# Fitting a helical minibinder to a cupin surface

How can a small helical protein cover a surface where aromatic and aliphatic side chains lie among charged ones? Burying nonpolar groups is generally favorable, but polar groups that lose their water need new partners. This is the problem posed by the strands and loops of our target, a cupin domain-containing protein from Puniceicoccales. All structures and outcomes here are computed rather than measured, with binding judged by how a prediction model scores each interface.

Target sequence: MDAPSLIHLLKLESLPDEGGFFRRVHTHPQTVPGTDRPLSTCIYYLVTGDGFSAMHRVDAEETFHFHAGDPVEMLQLHPTGLGEKIRLGSDPTAGELPFAAVTAGTWQGCRLAPGGSAGYALFTTTVSPGFVWKGFELGSRAVLASEWPEWTEDITALTRH

Starting binder, 63 residues: DVEEKKEEAYRLIEELGGEKAEQLKTKLFMMMKLASPEDSEQDVKYFEEFLDEMIEELKELIQ

Backbone model:
Amino acid sequence: MDAPSLIHLLKLESLPDEGGFFRRVHTHPQTVPGTDRPLSTCIYYLVTGDGFSAMHRVDAEETFHFHAGDPVEMLQLHPTGLGEKIRLGSDPTAGELPFAAVTAGTWQGCRLAPGGSAGYALFTTTVSPGFVWKGFELGSRAVLASEWPEWTEDITALTRH
Amino acid sequence: DVEEKKEEAYRLIEELGGEKAEQLKTKLFMMMKLASPEDSEQDVKYFEEFLDEMIEELKELIQ
């Protein structure tokens, strides 16, 4: 299975200038009591070698579920001041995990790991409670690097400014 | 409509230029990825509210 076939079969949309492909595939029919916010939303997300998911945070938990392709490196920068890198993929013997949770308020970004043969990675990602734009914040390179200086190189690779 | 508002946001981003415009462009991109509008009234409403707020911010910054 290759990236063009996945894009066609899953009806993925492209994002100009950012790389990668996506489609929302589920919005939970119920809402958080007292709001219009769905209990969860889910997308397909295809990461390709010409792009990355920029560092951002949301006011909800995001879970990543790896399905196919090359491994992905994810950076998480926690409000505690700690950071970690997680390798998502299909091979636990190589230290790759098929699942990662990103807690609300944690900064997160990811990109395709180098050296893979497929040139893509396919995920589903879920946000719970469902994604709303007012809960989203894009990371600033300068701010993140000042707060997590030991991660500056990784932050630079996962920010556009 | 959503497409007209997206086109206006892109035009204003280009007019503003600079670092702030590039930050807003990336924000728009991430919203398209994460909130990707569907045919439901609720999805369209959320995306339109986001675009309206971004367009207002852009117009204030251009002044």

Mutations are always in the binder, and the residues they touch belong to the target. Each mutant is compared with its parent, the best design so far.

## Helix 3 and the target's Trp133

We begin with Tyr46→Asp in helix 3. The starting binder cannot be placed reliably, so the tyrosine's contacts are unknown. The mutant is superior by the score and becomes the parent. Asp46 lies against Trp133 and forms a backbone hydrogen bond with it, which may help define a pose.

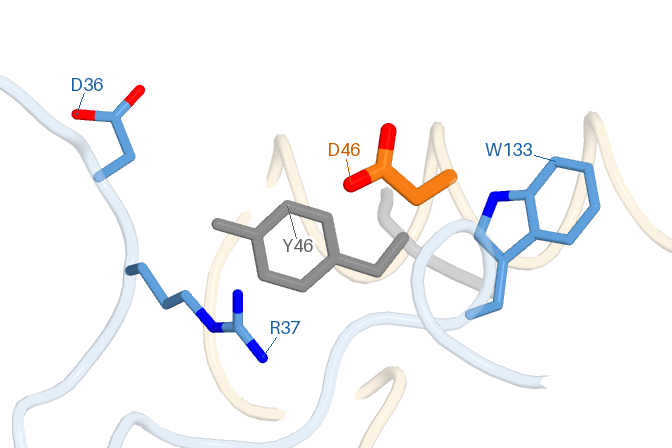
Tyr46→Asp near target Asp36, Arg37 and Trp133, with the old side chain gray, the new one orange and target residues blue. These views use one predicted model apiece and draw its polar contacts as dashes; the discussion ignores those that don't recur across predictions.

## Helix 2 and the target's strands

In Met31→Phe/Leu34→Tyr/Ser36→Gly, the original methionine touches Phe131, Trp133 and Phe136, the leucine both phenylalanines, and the serine Arg24. The combination is predicted to be tolerated, with no real gain, and the parent stays. Tyr34 hydrogen-bonds to His56 and Glu62, but Phe31 keeps only Trp133 and Gly36 hardly reaches Arg24. Gains and losses may cancel.

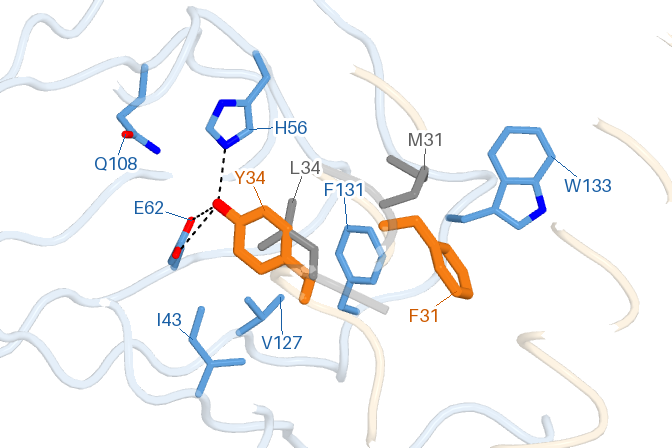
Leu34→Tyr/Met31→Phe with target His56, Glu62, Phe131 and Trp133.

Met30→Phe/Leu34→Tyr replaces the same leucine, along with a methionine resting on His56 and Phe136. This pair is predicted to be advantageous and is carried forward. Phe30 adds Ala54 and Leu138, while Tyr34 again bonds to His56 and Glu62 and preserves the backbone bond to Arg24. Plausibly, one ring fills nonpolar space while the other delivers a hydroxyl to polar partners.

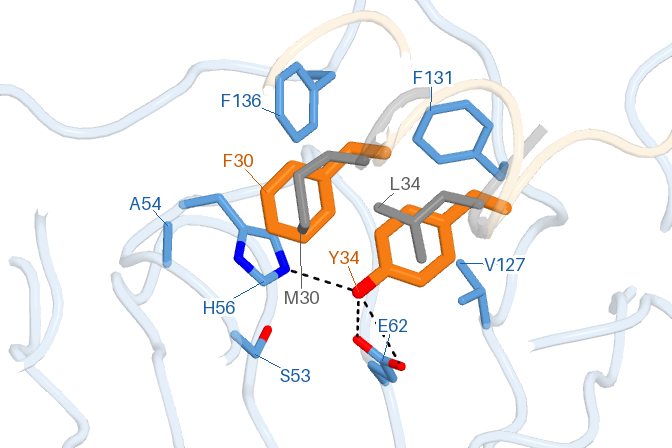
Leu34→Tyr/Met30→Phe with target Ala54, His56, Glu62 and Phe136.

Next comes Phe30→Met/Ser36→Gly/Asp39→Met. Besides the new ring, it removes Ser36, which touches Arg24, and Asp39, which forms a salt bridge with Arg24 and a hydrogen bond with Thr27. The result is inferior by the score. Met30 exchanges Leu138 for Glu18, Gly36 only grazes Arg24, and Met39 moves to Trp133. Either looser packing or lost polar bonds could be responsible.

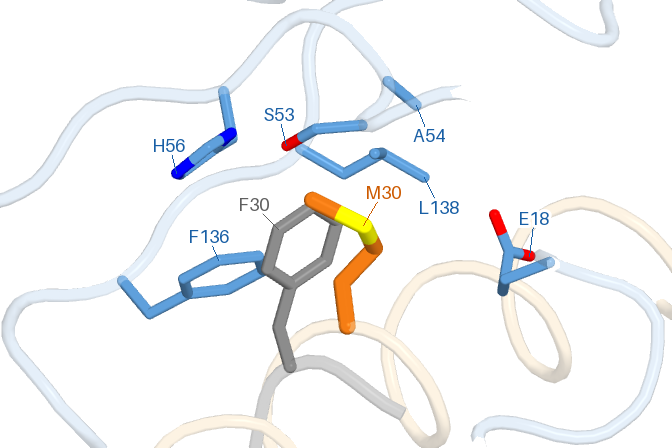
Phe30→Met among target Glu18, Ala54, His56, Phe136 and Leu138.

Consider Met31→Phe/Ala35→Val/Glu38→Asp. Met31 contacts Phe131 and Trp133, Ala35 contacts Phe131, and Glu38 has no consistent partner. By the score this mutant is superior, and all three mutations are kept. Phe31 meets Trp133, Val35 meets Phe131, and Asp38 stays free, while binder Lys27 also reaches Trp133. A closer fit against the target's rings is a reasonable inference.

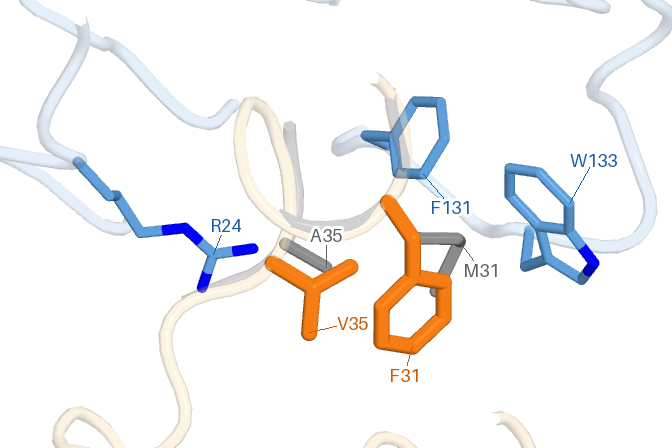
Met31→Phe/Ala35→Val beside target Arg24, Phe131 and Trp133.

Phe29→Leu/Phe30→Ser/Asp43→Glu alters two rings and a salt bridge to Arg24. Phe29 covers Leu15, Glu18, Gly19 and Phe22, and Phe30 covers Ala54, His56 and Phe136. The change is predicted to be severely damaging. No reliable pose remains, probably because so much aromatic surface disappears at once.

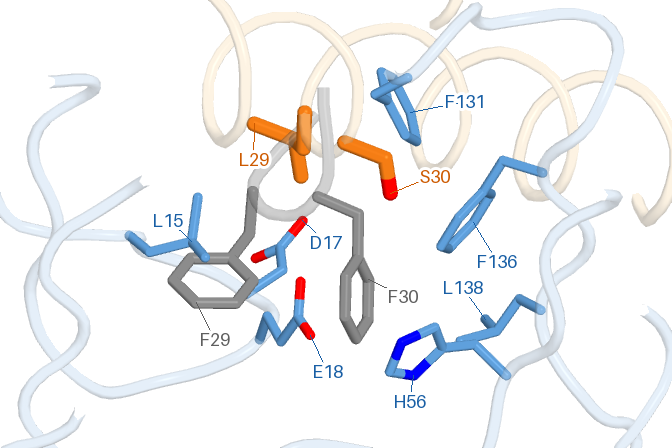
Phe29→Leu/Phe30→Ser with target Leu15, Glu18, His56 and Phe136.

With Tyr10→Phe/Glu22→Arg/Phe30→Leu, the ring at 30 changes alongside residues touching Leu15 and His161, respectively. The mutant is inferior by the score. Phe10 retains Leu15, but Leu30 loses Ala54. Arg22 gains a salt bridge to Glu18 yet approaches the target's Arg160, so repulsion may compound the reduced packing.

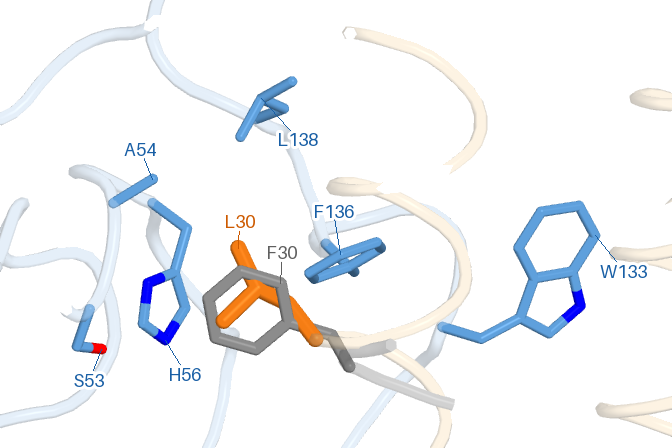
Phe30→Leu facing target Ala54, His56 and Phe136.

Asp1→Met/Phe30→Asn/Asp39→Met changes the free amino-terminal residue, the same ring, and the aspartate bonded to Arg24 and Thr27. It proves far inferior by the score. Neither methionine finds a lasting partner, and Asn30 touches only Phe136. A small polar amide seems poorly suited to this largely nonpolar patch.

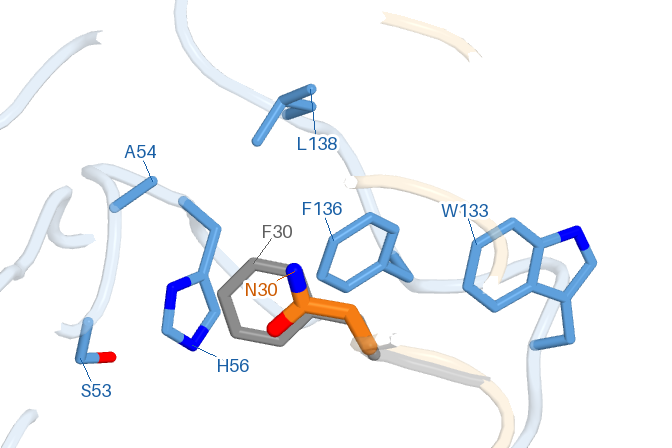
Phe30→Asn facing target Ala54, His56, Phe136 and Leu138.

## The binder loop and the target's Arg24

In Asp39→Met/Asp43→Glu/Glu60→Lys, both aspartates initially pair with Arg24, whereas Glu60 has no stable contact. Predicted to be advantageous, this mutant becomes the parent. Glu43 maintains the salt bridge, Met39 merely brushes Arg24, and Lys60 remains free. Binder Phe29, Phe30 and Phe31 gain Gly20, Leu138 and Phe131, respectively. The longer acid may let helix 2 settle better, although its contribution is not isolated.

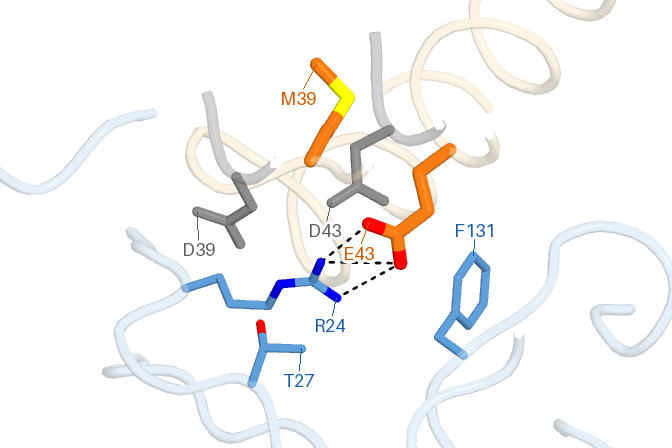
Asp39→Met/Asp43→Glu near target Arg24, Thr27 and Phe131.

Pro37→Thr/Glu41→Pro/Gln42→Ala replaces a proline against Arg23, an unengaged glutamate and a glutamine against Asp36. The outcome is about level by the score, so the parent is retained. Thr37 hydrogen-bonds to the backbone of Arg24, and Ala42 still touches Asp36. Binder Phe29 and Phe30 lose some packing, perhaps offsetting the new bonding.

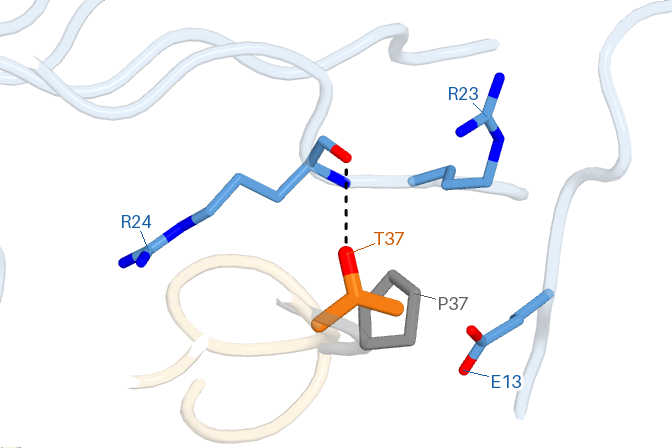
Pro37→Thr beside target Glu13, Arg23 and Arg24.

## The target's flanking loops

The single mutation Glu22→Ala shortens a side chain lying against His161. It is predicted to be strongly damaging. Ala22 has no persistent contact, and binder Phe29, Phe30 and Phe31 each lose a partner. The glutamate may help position the whole helix, though its modest contact does not explain so large an effect.

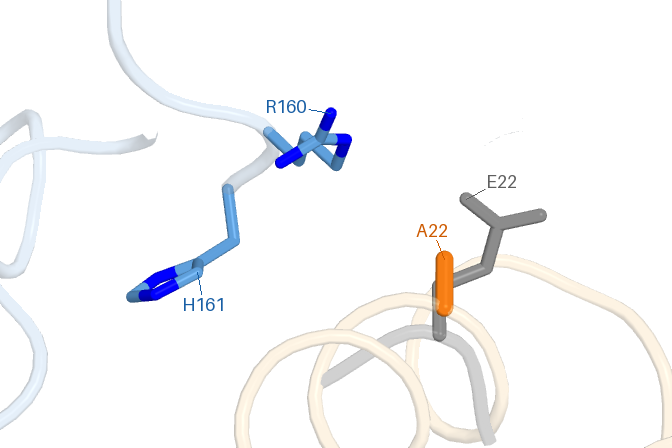
Glu22→Ala near target Arg160 and His161.

Leu28→Met/Gln42→Glu/Glu43→Met involves residues that meet Leu15, Asp36 and Arg24, respectively. By the score, it is far inferior. Met28 keeps Leu15, but Glu42 puts negative charge beside Asp36, and Met43 trades the salt bridge for contact with Pro38. Binder Ser36 also loses its hydrogen bonds. Poorer charge matching is a likely cause.

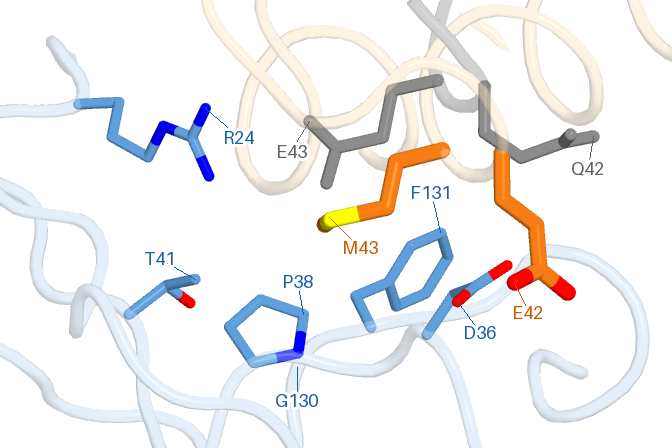
Glu43→Met/Gln42→Glu with target Arg24, Asp36 and Pro38.

Now take Leu28→Tyr/Phe29→Ile/Glu43→Arg. Leu28 touches Leu15, Phe29 lies along the loop containing Gly19 and Gly20, and Glu43 pairs with Arg24. The set is predicted to be highly damaging, and the binder can no longer be placed with confidence. Crowding at 28, loss of the ring at 29 and repulsion from Arg24 are all possible reasons.

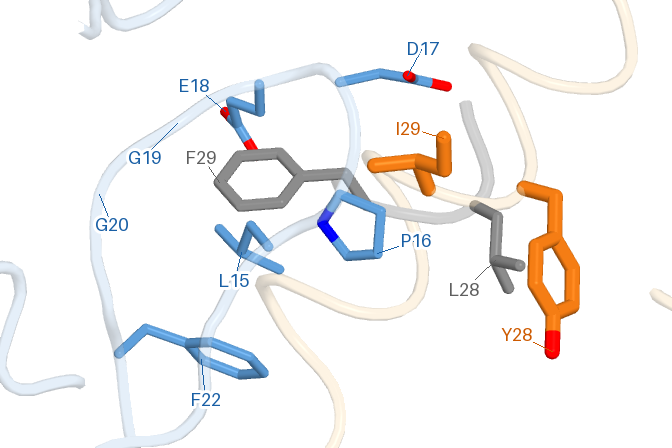
Phe29→Ile/Leu28→Tyr with target Leu15, Gly19, Gly20 and Phe22.

In Lys25→Arg/Phe50→Tyr, the lysine lies against Leu15 and Glu18 and bonds to the backbone of Pro16, while the phenylalanine touches Trp133. This pair is inferior by the score. Both replacements preserve the packing, but the Pro16 bond disappears, as do the bonds from binder Tyr34 to His56 and Glu62. Even conservative changes may shift a helix enough to disturb distant hydrogen bonds.

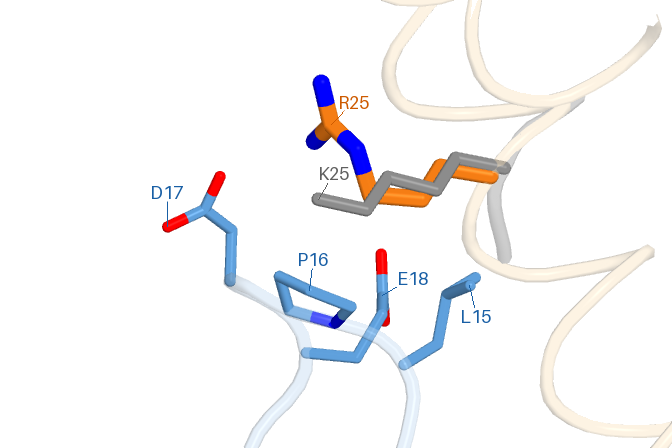
Lys25→Arg beside target Leu15, Pro16, Asp17 and Glu18.

## Along the contact face of helix 2

Phe29→Ser/Phe30→Leu exchanges the ring on the target's glycine-containing loop and the ring on its Ala54 patch. The mutant is far inferior by the score. Ser29 only skims Leu15 and Pro16, and Leu30 picks up Glu18 but loses Ala54 and Leu138. Smaller side chains apparently cannot span these surfaces.

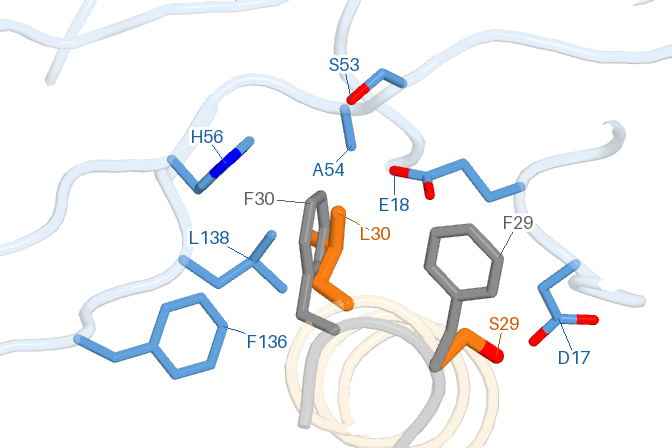
Phe30→Leu/Phe29→Ser with target Glu18, Ala54, His56 and Phe136.

For Tyr10→Ile/Thr26→Lys/Tyr34→Trp, recall that Tyr10 touches Leu15 and Tyr34 bonds to His56 and Glu62. Thr26 bonds to Glu18 and rests on Leu138. These mutations are predicted to be very damaging, leaving no dependable pose. Tryptophan is bulkier and lacks the hydroxyl, and lysine is much longer than threonine, so either might disrupt the fit.

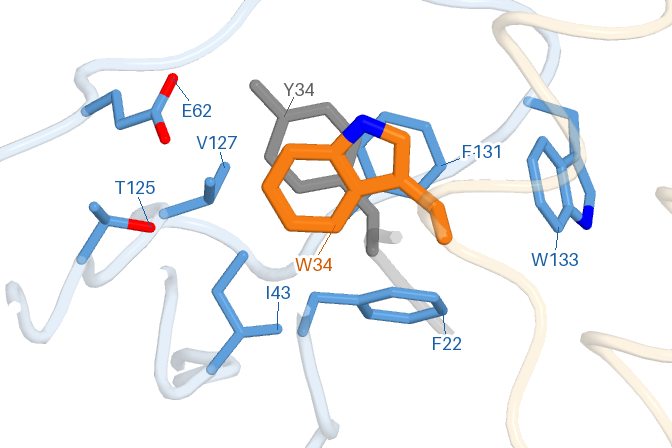
Tyr34→Trp among target Ile43, Glu62, Val127 and Phe131.

Glu19→Lys/Lys27→Gly/Phe29→Ala replaces a glutamate on His161, a lysine on Trp133 and Leu138, and the ring reaching from Leu15 to Phe22. It is greatly inferior by the score, and no trustworthy placement emerges. Lost packing is a likely contributor, and glycine may also destabilize the helix.

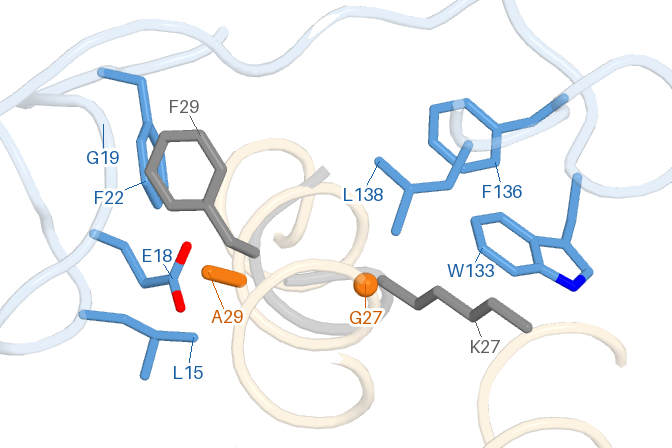
Phe29→Ala/Lys27→Gly laid onto the parent's pose, with target Leu15, Phe22, Trp133 and Leu138.

## The whole interface

The best design carries Met30→Phe/Met31→Phe/Leu34→Tyr/Ala35→Val/Glu38→Asp/Asp39→Met/Asp43→Glu/Tyr46→Asp/Glu60→Lys. It is far superior to the start by the score, and its interface is predicted with confidence.

Final binder: DVEEKKEEAYRLIEELGGEKAEQLKTKLFFFMKYVSPDMSEQEVKDFEEFLDEMIEELKKLIQ

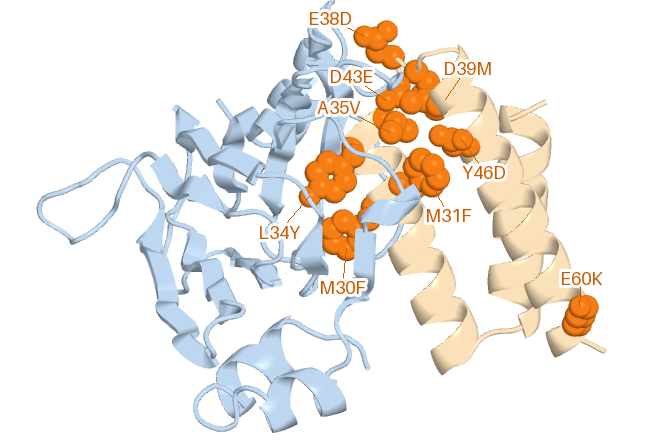
The final complex, with the target pale blue, the binder pale orange and side chains that differ from the start as orange spheres.

The predictions favor an aromatic face on binder helix 2: Phe29 against the target's Leu15, Gly19, Gly20 and Phe22; Phe30 against Ala54, His56, Phe136 and Leu138; and Phe31 against Phe131 and Trp133, with the small hydrophobic Val35 also meeting Phe131. At binder position 34 they favor tyrosine, which combines packing with hydrogen bonds to target His56 and Glu62.

Around this core, they favor binder Glu22 beside target His161, Lys25 and Thr26 bonded to target Pro16 and Glu18, and an acid at 43 facing target Arg24. Aspartate is preferred to tyrosine at 46, although it is not among the final contacts. Only positions 22 and 46 are tested alone, so the other preferences are inferred from combinations. The predictions argue against shrinking the rings at 29 and 30, trimming Glu22 to alanine, enlarging Tyr34, removing the negative charge at 43, or placing an acid beside the target's Asp36.